# Fitting an antibody to L-fucose mutarotase

This site on L-fucose mutarotase mixes exposed hydrophobic side chains with charged residues and polar backbone groups. A binder has to cover the greasy surface while offering partners to the polar groups it shields from water. Here the binder is an antibody Fv, made of heavy and light variable domains.

Target sequence: MTEVDILADVNFPTSSICQCGPVEIRADGLGIPQLLEAILKLLPLDTYVESPAAVMELVPSDKERGLQTAVWKEYESILFRASCTKALAKIERFEFYERAKKAFAVVATGEMALYGNLILKKGVLALSPP

Starting design: VH: QVQLQQSGAELVKPGASVKLSCKASGYTFEGYEMNWVRQRPEQGLEWIGWILPAFGITQYNEKFKGKATLTTDTSSSTAYMQLSRLTSEDSAVYFCARNVHHRYLDYWGQGTLVTVSA VL: DIVMTQSPATLSVTPGDRVSLSCRASQSIGKFNHWYQQKSHESPRLLIKYITLLMSGIPSRFSGSGSGSDFTLSINSVEPEDVGVYYCQNAASNSITFGAGTKLELK

In silico complex, binder last:
Amino acid sequence: MTEVDILADVNFPTSSICQCGPVEIRADGLGIPQLLEAILKLLPLDTYVESPAAVMELVPSDKERGLQTAVWKEYESILFRASCTKALAKIERFEFYERAKKAFAVVATGEMALYGNLILKKGVLALSPP
Amino acid sequence: QVQLQQSGAELVKPGASVKLSCKASGYTFEGYEMNWVRQRPEQGLEWIGWILPAFGITQYNEKFKGKATLTTDTSSSTAYMQLSRLTSEDSAVYFCARNVHHRYLDYWGQGTLVTVSA
Amino acid sequence: DIVMTQSPATLSVTPGDRVSLSCRASQSIGKFNHWYQQKSHESPRLLIKYITLLMSGIPSRFSGSGSGSDFTLSINSVEPEDVGVYYCQNAASNSITFGAGTKLELK
């Protein structure tokens, strides 16, 4: 069973989404890259899925304006160092919200980057038996 | 073409409730947040809240919790705001406005004047 | 709550003037700053998103700049049609907040 968690930027409606089911966790003093790095030291991603990490695709009006998303390169670097070689998926906004409603947890962070929200699919594939 | 058509002016007595409407056209209604903004006479803009129709998700300005209730009817592409226990301080123009991601309000309705008079 | 402070409250200008409208956030809001224009008896209109990105149909004499907590809307040559109130917006938190507005008027 893959467990889905959201690392939410400051703009994400975390409390409203968590009323739908997910556990709300507050990490307001942390950025997402810092938190991602810490999480990956404790819990491996699900390497059996196509997209263990995903971001929200730019809406068309922002995409056509060439809006930059430098934080995504930071995520890719961190994931690569944690031995995740699969590409960072980009999920359309409405689908992102659908997945967020069904997530186990949403971690609200202080991340100020545009389009910084990150979906993680954590696996139960342990490096050693329990 | 995106259009937001708001209901007509309201004259109400203190203590009453009013329900304002905002009919959307020209886009996929349920997928975009609908915001409500108050503008009292000779004053600036005050954000009241938004609703995302597809998911029933709402966010309210704390100032308006208990005063405003946001709902939608996706079959008619209409957003509603009910204002309760009206006082003279609630006399204002009320706008609906759509946001795309990151809460920039790219389309606005024409506004509905609410007058609360004894 | 993040407070958006705009200055000046009123700016009286002559057509052709270069003007700058200031907006300061009480804490950093990143790029979550947007600007609106409201002409008399009209609804607000989105001018600029993400500090600097001019909306389609807005004249190029308008520009936005700034970062973090200090933002500026500039008009490099004011025209009579630019009369109105300009609002800056914070969109970084779960709540939207607006500044009190800067009224641009002709002398």

Every structure and binding outcome below is computed, and none comes from a measurement. Numbering runs sequentially along each chain, with no antibody scheme. Binder residues are marked heavy or light, and all other numbered residues are the target's. Each round makes one edit to the incumbent, the best design so far, and is judged against it.

## The Asp62 patch and CDR-L1

Round 1. What does heavy Tyr104→Arg do in CDR-H3?

Result: The ranking is about the same, so the incumbent stays. Tyrosine hydrogen-bonds to Ser61 and Asp62 and rests against the latter. Arginine keeps the Ser61 bond and forms a salt bridge with Asp62, while packing elsewhere on Val59, Arg65 and Tyr97 is lost. The gain and losses may cancel.

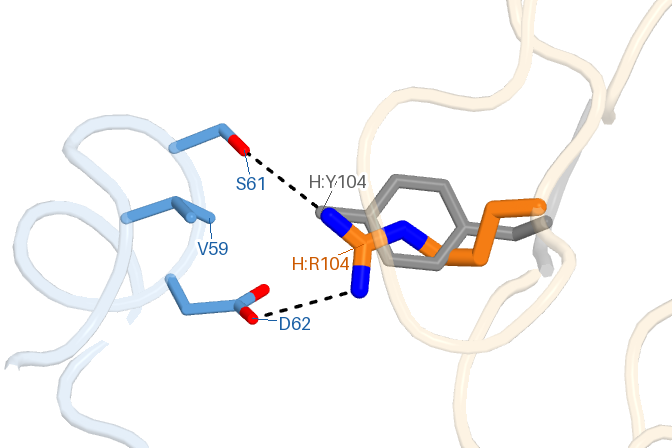
Heavy Tyr104→Arg is shown with the old side chain gray, the new one orange, and target Val59, Ser61 and Asp62 blue. Dashes in these pictures mark polar contacts in a single prediction; the discussion ignores those that don't recur across predictions.

Round 2. How does light Tyr50→Phe fare in CDR-L2?

Result: It ranks lower and is dropped. The ring still lies against Asp62, Leu67 and Leu114, but without a hydroxyl it cannot hydrogen-bond to Asp62. Light Leu53 also loses its contact with Arg65. Covering a carboxylate while removing one of its partners is a likely cost.

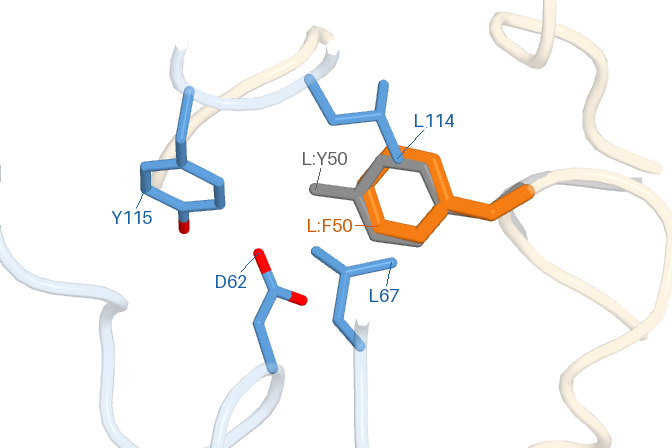
Light Tyr50→Phe is shown with target Asp62, Leu67, Leu114 and Tyr115.

Round 3. What follows from light Ile29→Leu in CDR-L1?

Result: The predicted effect is neutral, and the edit is not kept. Both isomers only graze Met112, which probably leaves their shape little to influence.

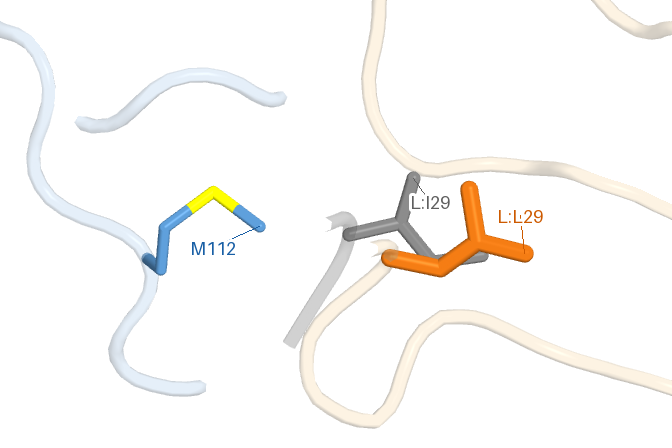
Light Ile29→Leu appears beside target Met112.

## CDR-H2 and CDR-L3

Round 4. What does heavy Leu52→Ile do in CDR-H2?

Result: The design ranks higher and becomes the incumbent. Either side chain packs against Tyr97. Elsewhere, light Ala92 gains a backbone-to-backbone hydrogen bond with Asn11, light Asn94 gains bonds to the backbone of Asn11 and Phe12, and heavy Ile57 loses contact with Ile17. The local contact does not explain the gain, though a subtle reseating of the antibody might.

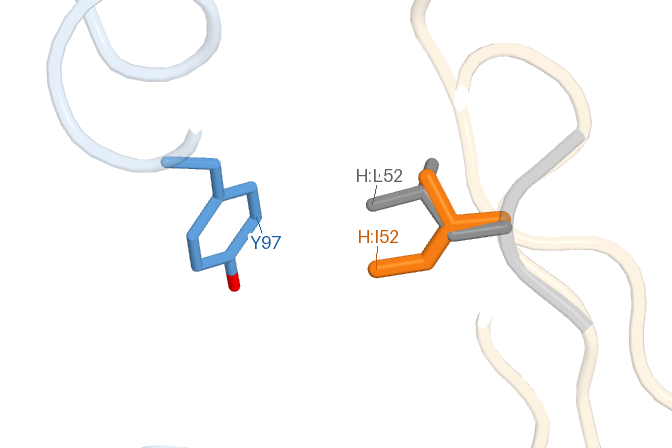
Heavy Leu52→Ile appears beside target Tyr97.

Round 5. How does light Ala91→Ile fare in CDR-L3?

Result: By the model, the design is far less likely to bind, and it is discarded. The alanine hydrogen-bonds to Asn11 through its backbone. With isoleucine the complex cannot be placed reliably, so there are no new contacts to read. One possibility is that the branched side chain has too little room.

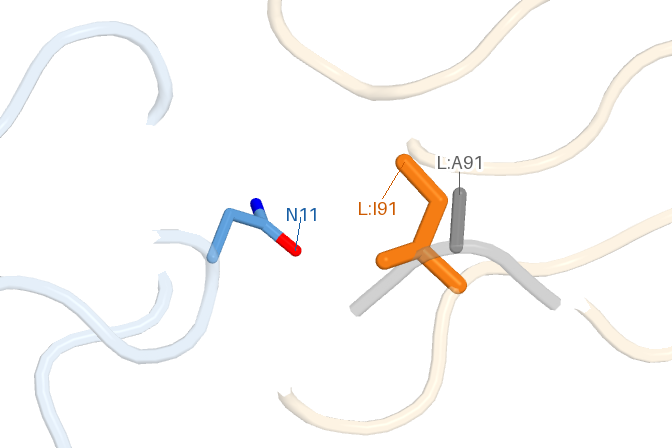
Light Ala91→Ile is shown with target Asn11.

Round 6. What follows from heavy Phe55→Thr in CDR-H2?

Result: The predicted effect is strongly negative, and phenylalanine stays. Its ring spans Phe94, Tyr97, Glu98 and Lys101 along a target helix. Threonine packs only against Tyr97, with a backbone hydrogen bond to Lys101. Nearby, heavy Ile52 picks up Phe94, and heavy Ile57 trades Ser16 and Cys20 for Ile17 and Lys101. These shifts apparently cannot replace a broad nonpolar ring.

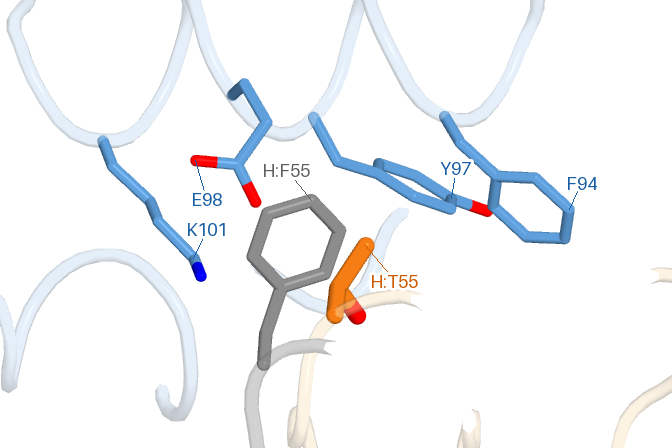
Heavy Phe55→Thr is shown with target Phe94, Tyr97, Glu98 and Lys101.

## Across the light-chain loops

Round 7. What does light Leu54→Ser do in CDR-L2?

Result: The ranking holds level, and the incumbent stands. Both residues hydrogen-bond to Arg65 through their backbone, which needs no particular side chain.

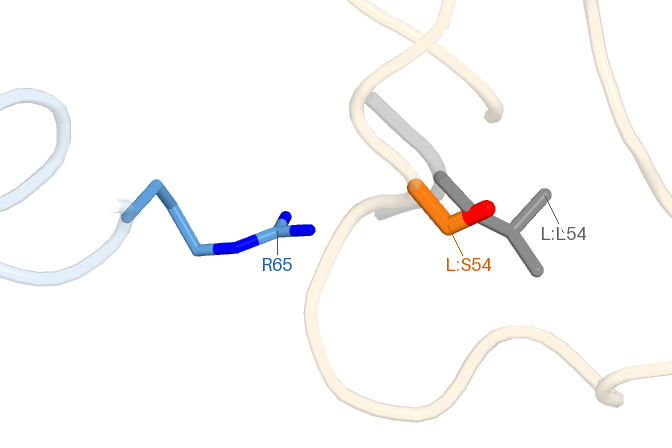
Light Leu54→Ser appears beside target Arg65.

Round 8. How does light Lys31→Leu fare in CDR-L1?

Result: The model finds binding about equally likely, so lysine remains. Each side chain leans on Leu114, suggesting that lysine serves here through its hydrocarbon stem more than its charge.

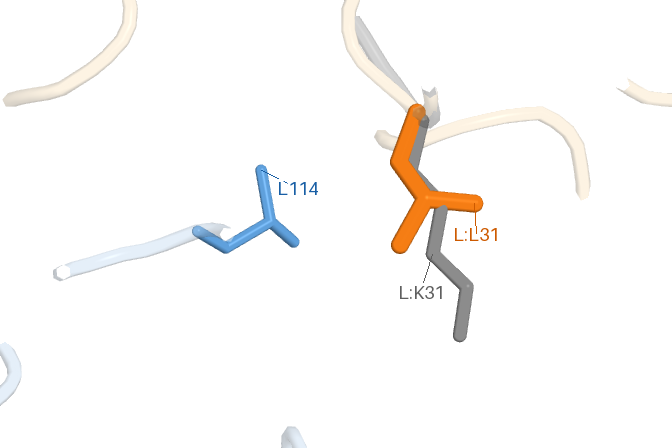
Light Lys31→Leu appears beside target Leu114.

Round 9. What follows from light Leu54→Val in CDR-L2?

Result: It ranks alongside the incumbent and is not adopted. The backbone bond to Arg65 persists. With leucine, serine and valine all faring alike, the main chain seems to do the work here.

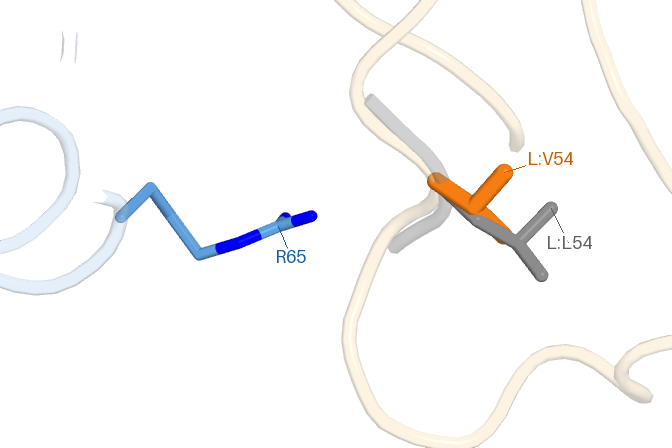
Light Leu54→Val is shown with target Arg65.

Round 10. What does light Asn94→Ile do in CDR-L3?

Result: The predicted effect is negligible, and asparagine stays. Isoleucine keeps the packing on Pro13 but gives up the hydrogen bonds to the backbone of Asn11 and Phe12. Other contacts may compensate: heavy Ile57 regains Ile17, and the backbone of heavy Val100 bonds to Arg93.

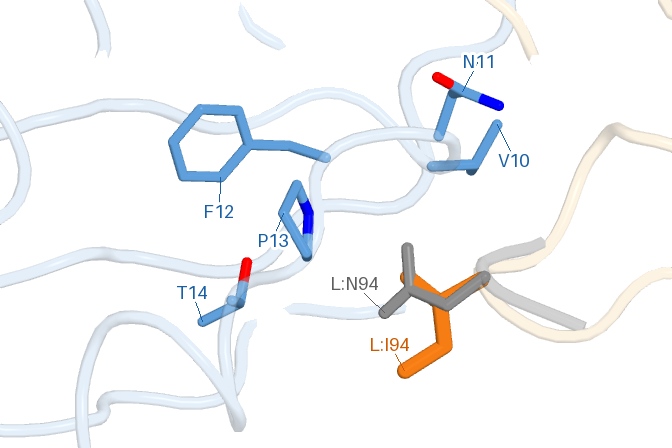
Light Asn94→Ile is shown with the target stretch from Val10 to Thr14.

## The heavy-chain loops and the Asn11 loop

Round 11. How does heavy His101→Phe fare in CDR-H3?

Result: It ranks lower and is set aside. Histidine sits against Met56, Arg93 and Tyr115 and hydrogen-bonds to Arg93. Phenylalanine keeps that packing and adds Val59, but the hydrogen bond disappears, as do those from light Asn94 to Asn11 and Phe12. Extra nonpolar contact seems a poor exchange for these polar ones.

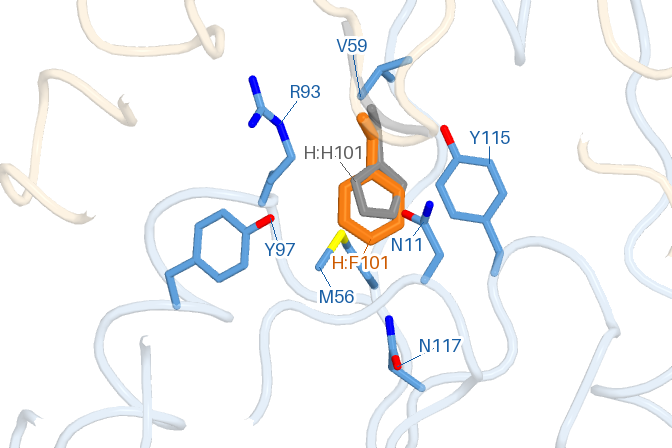
Heavy His101→Phe is shown with target residues including Met56, Val59, Arg93 and Tyr115.

Round 12. What follows from heavy Ile57→Leu in CDR-H2?

Result: The ranking is essentially unchanged, and the incumbent remains. Isoleucine touches Ser16 and Cys20, whereas leucine touches Ser16 and Ile17. This looks like an even trade along one helix.

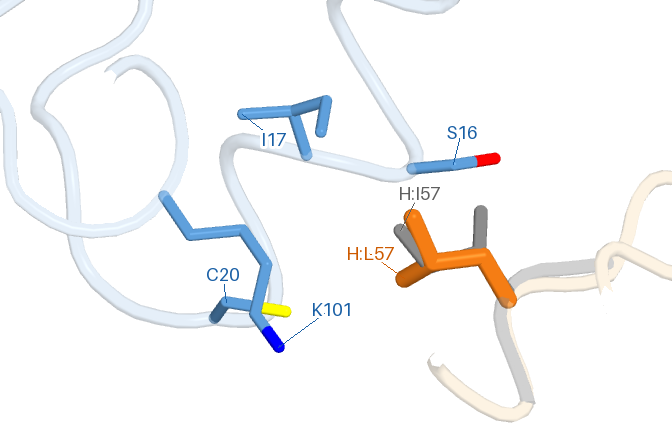
Heavy Ile57→Leu is shown with target Ser16, Ile17, Cys20 and Lys101.

Round 13. What does light Ala92→Leu do in CDR-L3?

Result: The design is more likely to bind, by the model, and takes over as incumbent. Leucine keeps a backbone hydrogen bond to Asn11 and reaches Val10, plausibly burying hydrophobic surface that alanine cannot. Heavy Arg103 also gains a hydrogen bond to Asn11 and heavy Ile57 regains Ile17, while heavy Gln59 loses its bond to Ser16.

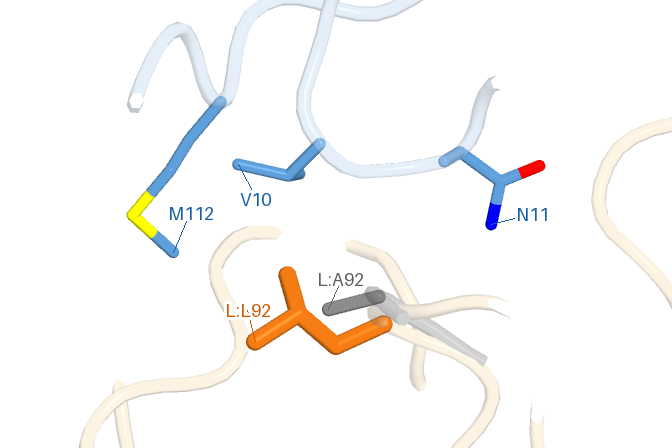
Light Ala92→Leu is shown with target Val10, Asn11 and Met112.

## The helices bearing Arg93 and Arg65

Round 14. How does heavy Phe55→Val fare in CDR-H2?

Result: The predicted effect is negative, so the edit is dropped. Valine still meets Phe94, Tyr97 and Glu98, but packing on Lys101 gives way to a backbone hydrogen bond, and light Leu53 parts from Arg65. Both valine and threonine fall short of the ring, which points to a need for size. Valine's nonpolar surface may soften the loss, although the two edits face different incumbents.

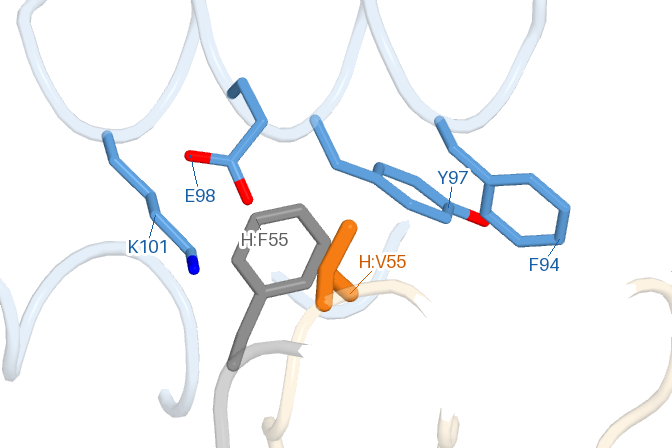
Heavy Phe55→Val is shown with target Phe94, Tyr97, Glu98 and Lys101.

Round 15. What follows from heavy His101→Phe in CDR-H3, now with light Leu92 present?

Result: It ranks far lower, and histidine stays. In this incumbent histidine already reaches Val59 as well as Met56, Arg93 and Tyr115. Phenylalanine therefore adds no packing partner and still forfeits the Arg93 hydrogen bond, which may explain the steeper fall. Light Leu53 also loses touch with Arg65.

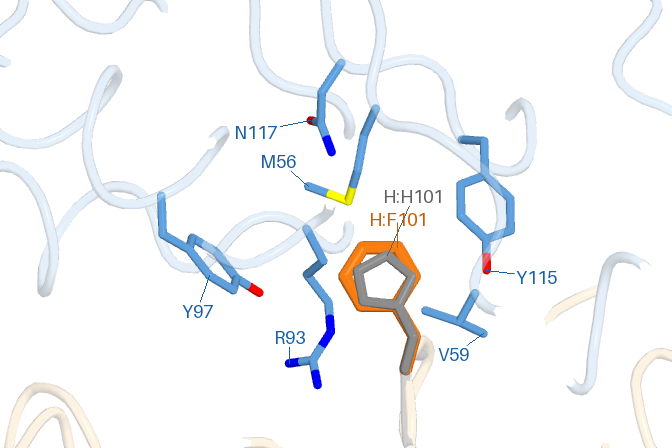
Heavy His101→Phe appears among target residues including Met56, Val59, Arg93 and Tyr115.

Round 16. What does light Leu53→Glu do in CDR-L2?

Result: The model makes binding far less likely, and the incumbent stands. Leucine lies against Arg65. Glutamate forms a salt bridge with that arginine but also brings its negative charge close to Asp62. Meanwhile heavy His101 loses its packing on Val59 and Arg93 and its hydrogen bond to Arg93. Repulsion and these losses probably outweigh the new ion pair.

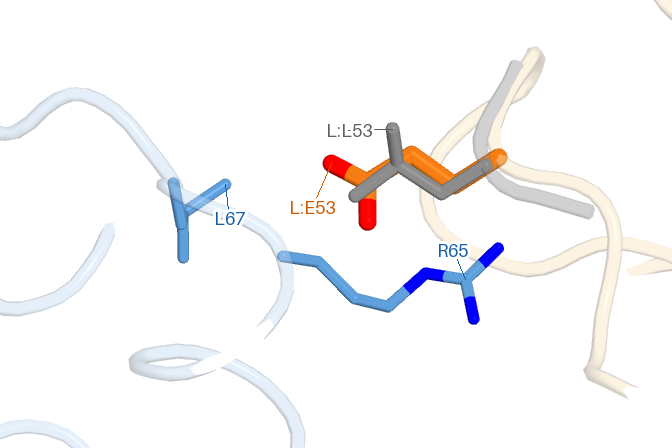
Light Leu53→Glu is shown with target Arg65 and Leu67.

## The whole interface

The best design carries heavy Leu52→Ile + light Ala92→Leu and ranks far higher than the start.

Final design: VH: QVQLQQSGAELVKPGASVKLSCKASGYTFEGYEMNWVRQRPEQGLEWIGWIIPAFGITQYNEKFKGKATLTTDTSSSTAYMQLSRLTSEDSAVYFCARNVHHRYLDYWGQGTLVTVSA VL: DIVMTQSPATLSVTPGDRVSLSCRASQSIGKFNHWYQQKSHESPRLLIKYITLLMSGIPSRFSGSGSGSDFTLSINSVEPEDVGVYYCQNALSNSITFGAGTKLELK

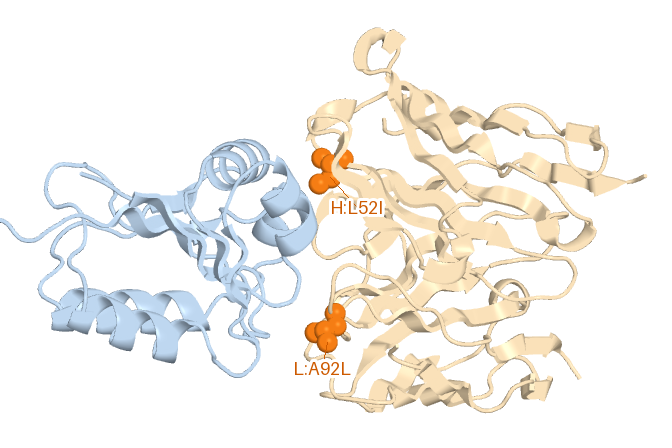
The final complex has the target in pale blue, the binder in pale orange, and side chains that differ from the start as orange spheres.

The predictions favor a broad aromatic side chain at heavy 55, covering the helix from Phe94 to Lys101. They favor rings that both pack and hydrogen-bond at two other positions: histidine at heavy 101 for Arg93, and tyrosine at light 50 for Asp62. Along the Asn11 loop, they prefer a small residue at light 91 and a larger hydrophobic one at light 92 that reaches Val10. Isoleucine is preferred to leucine at heavy 52, for reasons that remain uncertain.

Light 29, 31, 54 and 94 and heavy 57 and 104 tolerate the replacements tried. The changes to avoid, by the model, are shrinking heavy 55, adding bulk at light 91, stripping the polar groups from heavy 101 or light 50, and placing an acid at light 53, close to the target's Asp62.